Engineer: The target is restriction endonuclease subunit S from Bacteroidota.

Target sequence: MNTIRYQLYEQILNQENEFVQVKDTLNYEQPTKYLITNTDYSSDISLIPVLTANKAFILGYTNEEFGIYDKGQCIIFDDFTMDTKFVDFPFKVKSSAIKILTAKPNVNLKFIFEYLLFLNLSSNEHKRHYISEIEPMEIQLPNYIQQKHVADFLSSIDDKVKTEFEIHMLLIKQKQYLLANLFI

Starting minibinder: SREERKRELRAMMDFLSEQMIVPTRKLQEAARSGSGMSPEERASLIQFLGALSEVYALKSRELAAL

All structures and outcomes here are computed predictions, not measurements.

What does E41V+F48N do to the binder?

Analyst: Computed binding goes down sharply. On binder helix 2, F48 lies against target H149, V150 and F153, while E41 only grazes target I145. The candidate has no reliable placement. Losing the aromatic ring is the likelier cause, though the substitutions aren't separated.

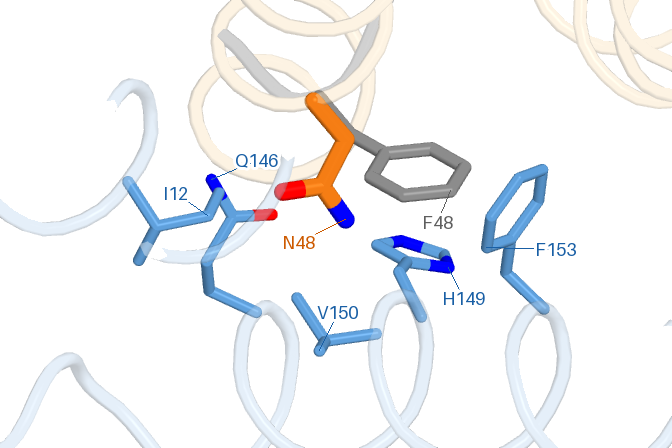
F48N overlaid on the earlier pose near target H149, V150 and F153, with the old side chain gray, the new one orange and target residues blue. Throughout, dashed lines are the polar contacts of just the one model drawn; the text follows the consensus of the predictions, so the two can differ.

Engineer: What about L52Y, also on helix 2?

Analyst: Computed binding falls far below the start. Binder L52 touches target F153, and with tyrosine no convincing complex forms. This hydrophobic spot probably cannot accommodate a larger ring with a polar hydroxyl.

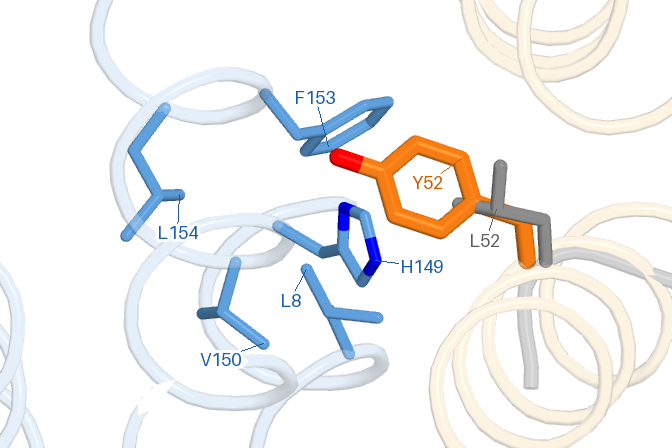
L52Y overlaid on the earlier pose near target L8, V150 and F153.

Engineer: And M12V, on helix 1?

Analyst: Computed binding goes down, so the start remains the running best. Valine still meets target M1 and I4, as methionine does, but binder L16 loses its contact with target I4. The shorter, branched side chain may disturb the neighboring packing.

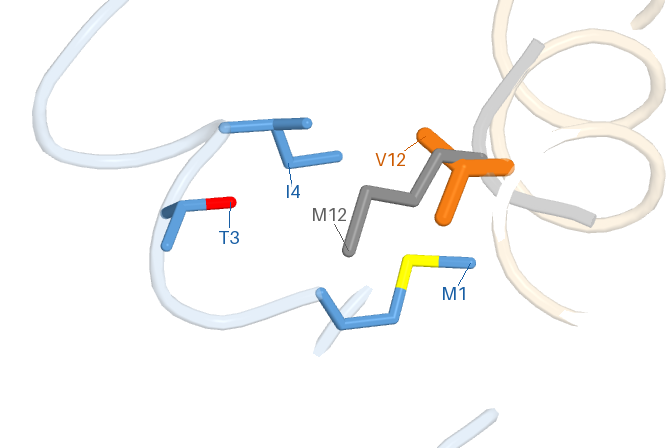
M12V beside target M1, T3 and I4.

Engineer: How does V22E+E54G fare?

Analyst: Computed binding goes up, making this candidate the running best. Binder position 22, on helix 1, has no consistent target contact with either residue. On helix 2, E54 rests against target Q11, which glycine hardly reaches, and binder V55 gains a contact with target L8. Removing the side chain may let the helix settle closer, but neither substitution can take the credit alone.

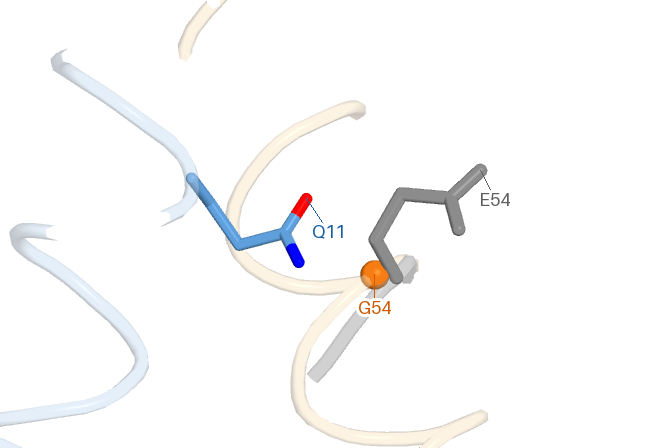
E54G beside target Q11.

Engineer: On that background, what does Q47L do?

Analyst: It sends computed binding steeply down. Q47, on binder helix 2, lies against target Q15 and shares a backbone hydrogen bond with it. With leucine, the binder's placement becomes uncertain. That suggests this polar site suits an amide better than a branched hydrocarbon.

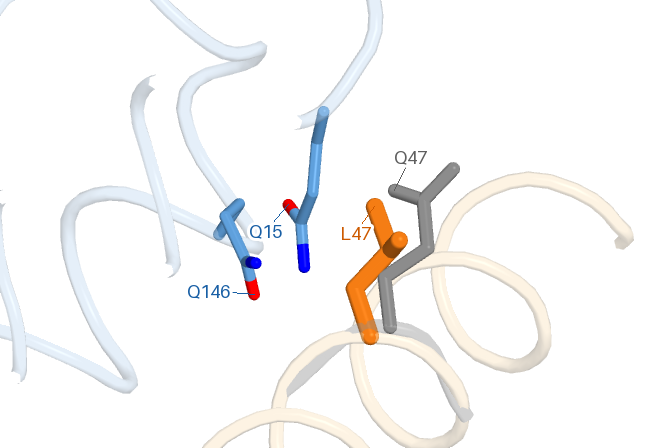
Q47L overlaid on the earlier pose near target Q15 and Q146.

Engineer: What happens with S44N, one turn away?

Analyst: Computed binding drops a long way. Binder S44 hydrogen-bonds to target N143 and touches I145, whereas asparagine holds no lasting contact. The binder shifts, losing the contacts of its F15 with target M1, its Q47 with target Q15 and its K59 with target T3. Asparagine may simply be too large here.

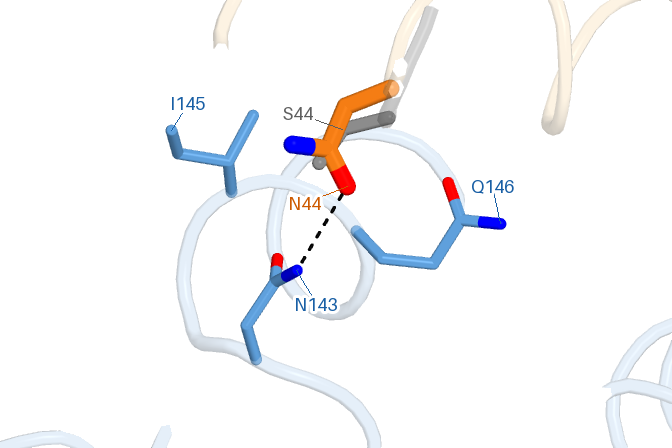
S44N beside target N143, I145 and Q146.

Engineer: And E62Y, near the end of helix 2?

Analyst: Computed binding goes down heavily. Binder E62 only brushes target Q7, yet the tyrosine candidate has no dependable docking arrangement. So faint a contact doesn't explain the loss.

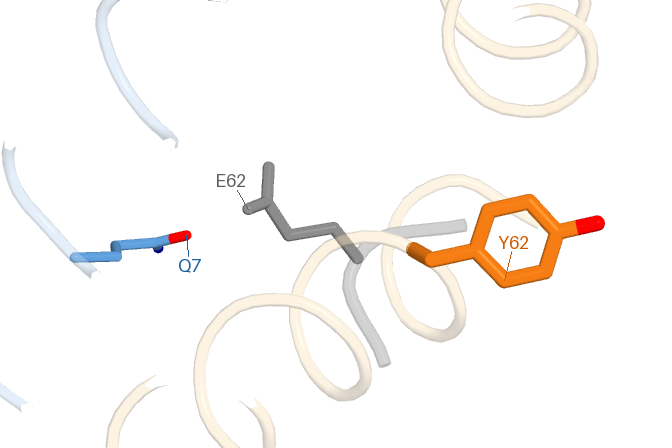
E62Y overlaid on the earlier pose near target Q7.

Engineer: What comes of A51S, in the middle of that helix?

Analyst: This lowers computed binding. Binder A51 sits against target I12, while serine instead hydrogen-bonds to target Q15. The new bond apparently doesn't repay the lost nonpolar contact, perhaps because a hydroxyl must shed water to enter the interface.

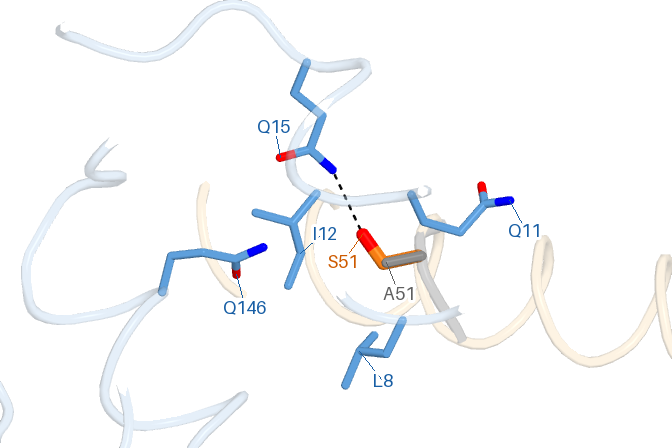
A51S among target L8, Q11, I12 and Q15.

Engineer: How about S44A?

Analyst: Computed binding rises, and S44A joins V22E+E54G in the running best. Alanine gives up serine's hydrogen bond to target N143, keeps the contact with I145 and adds one with Q146. Taken with S44N, this suggests that a small, close-fitting side chain matters more here than the ability to hydrogen-bond.

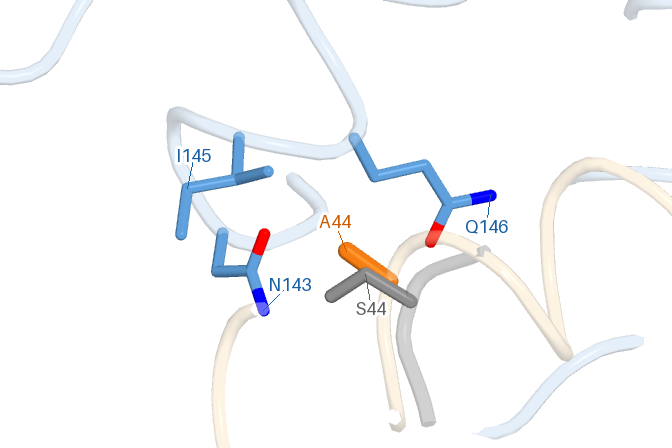
S44A beside target N143, I145 and Q146.

Engineer: What does F15T do on helix 1?

Analyst: Computed binding plunges. Binder F15 spans target M1, F153, S156, I157 and K160, and with threonine no credible bound position emerges. A short, polar side chain presumably cannot cover that broad, partly hydrophobic surface.

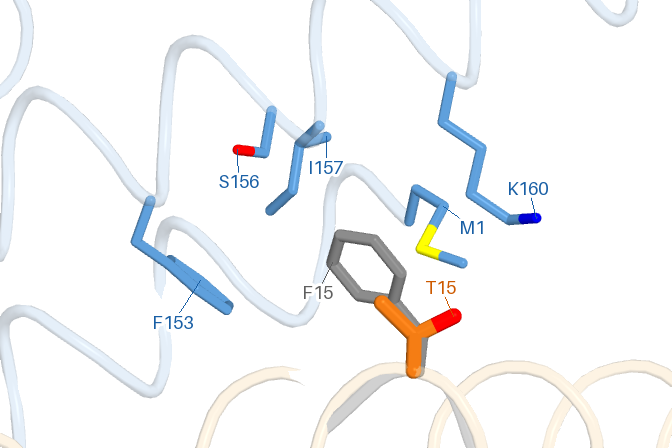
F15T overlaid on the earlier pose near target M1, F153, S156, I157 and K160.

Engineer: And A44D+L58R, both on helix 2?

Analyst: Together they take computed binding far down. In the running best, A44 fits against target I145 and Q146, and binder L58 leans on target Q7. With both charged, the binder cannot be placed reliably. Aspartate would plausibly crowd position 44, as asparagine seems to, but arginine may contribute too.

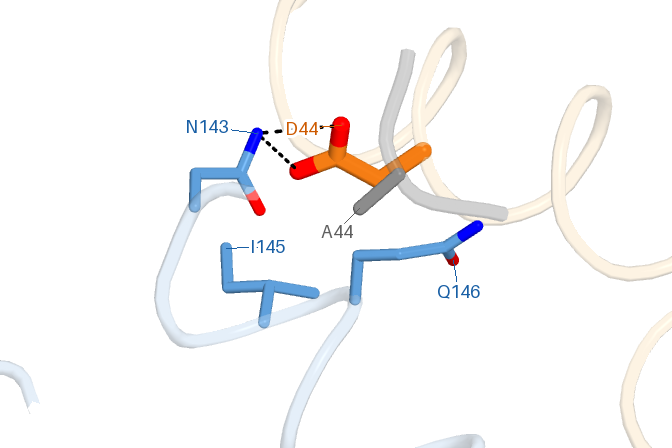
A44D beside target N143, I145 and Q146.

Engineer: What is the result of F48Q?

Analyst: A large fall in computed binding. The binder ring that covers target H149, V150 and F153 is gone, and no well-defined complex remains. This substitution comes alone, so it supports the suspicion from E41V+F48N that an amide cannot replace the hydrophobic bulk at position 48.

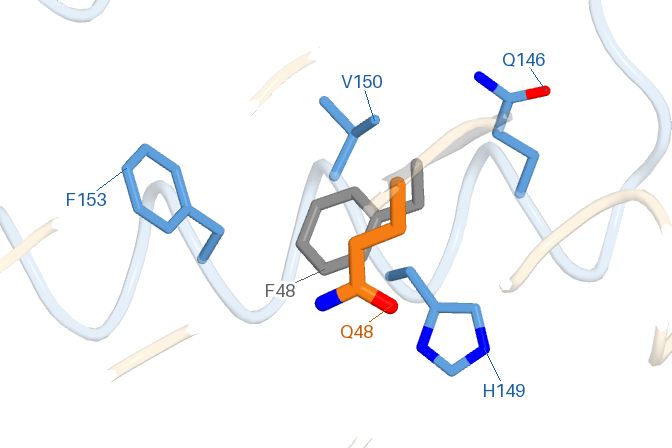
F48Q overlaid on the earlier pose near target H149, V150 and F153.

Engineer: How does L45F+K59R, on helix 2, compare?

Analyst: Computed binding is much lower. Phenylalanine at binder position 45 touches target H149, as leucine does. Binder K59 hydrogen-bonds to target T3 and Q7, but arginine keeps only the bond to Q7. Either that loss or the extra bulk at 45 could be responsible, and this candidate cannot tell them apart.

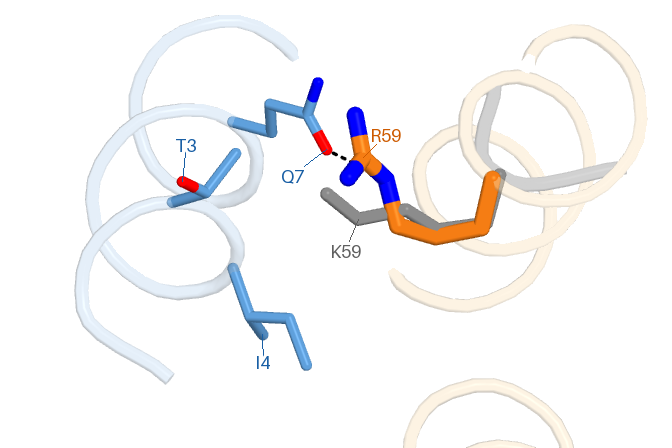
K59R beside target T3, I4 and Q7.

Engineer: What about F15Y?

Analyst: Computed binding is essentially level, and the running best keeps F15. Tyrosine retains the packing with target F153, I157 and K160 and hydrogen-bonds to S156, but loses M1. Binder E40 gains a backbone hydrogen bond with target N143, while binder K59 trades its bond to target T3 for one to the backbone of N2. Set beside F15T, this points to the aromatic ring as the important feature.

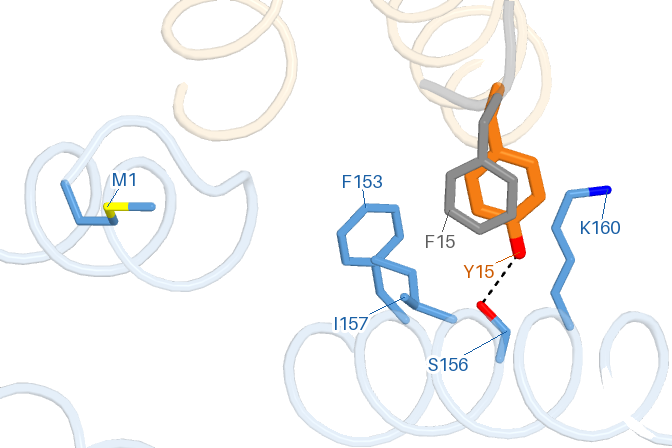
F15Y among target M1, F153, S156, I157 and K160.

Engineer: And E40A+L58E, both on helix 2?

Analyst: Computed binding goes down sharply. Binder E40 only skims target N143 and I145, binder L58 rests on target Q7, and the candidate has no trustworthy pose. Both candidates that put a charge at 58 fare badly, which hints at a preference for leucine, but each carries another substitution.

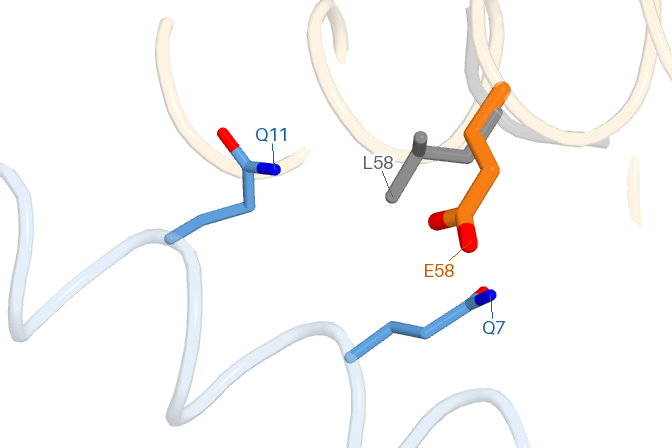
L58E overlaid on the earlier pose near target Q7 and Q11.

Engineer: What does Q19H do on helix 1?

Analyst: It raises computed binding and is carried forward. In the running best, Q19 touches target F153, whereas histidine reaches both F153 and S156. Elsewhere, binder E40 gains a backbone hydrogen bond with target N143, and binder Q47 adds a hydrogen bond to target Q15. The flat imidazole ring may fit the target helix better and help seat the whole binder.

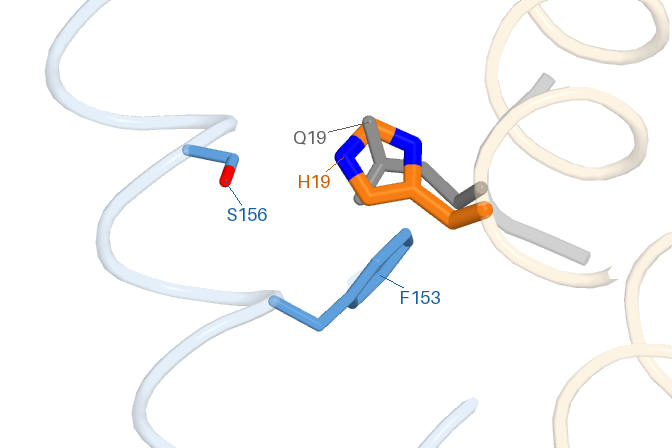
Q19H beside target F153 and S156.

Engineer: Which design is best overall?

Analyst: The one carrying Q19H+V22E+S44A+E54G. Its computed binding is far above the start, and its interface is predicted with confidence.

Final sequence: SREERKRELRAMMDFLSEHMIEPTRKLQEAARSGSGMSPEERAALIQFLGALSGVYALKSRELAAL

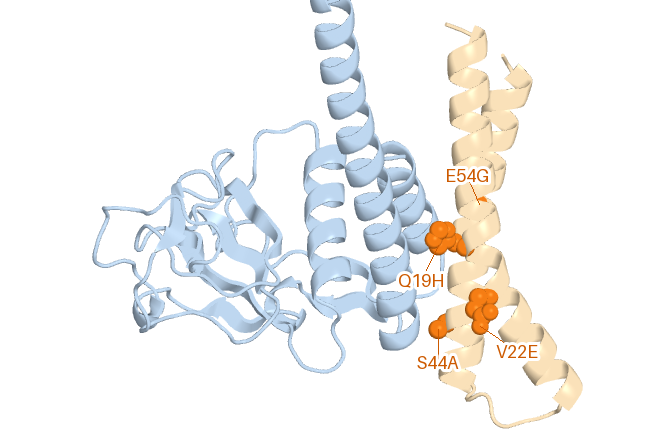
The whole final complex, with the target pale blue, the binder pale orange and side chains that differ from the start as orange spheres.

Engineer: What does this target want from a binder?

Analyst: The predictions favor a largely hydrophobic cluster around target F153, supplied by binder positions 15, 16, 19, 48 and 52. That means phenylalanine or tyrosine at 15, histidine at 19, phenylalanine at 48 and leucine at 52. Binder M12, L16 and V55 extend the packing to target I4, with methionine preferred over valine at 12.

Along binder helix 2, they favor alanine at 44 and 51, even over a serine that makes a hydrogen bond. Glycine at 54 is supported only together with glutamate at 22. Polar contacts come from binder Q47, facing target Q15 and N17, and binder K59, facing target T3 and Q7.

The predictions argue against small or amide-bearing replacements for the central rings, tyrosine at 52 or 62, leucine at 47 and asparagine at 44. Charges at 44 or 58, and L45F+K59R, also look unfavorable, though that evidence comes only from paired substitutions.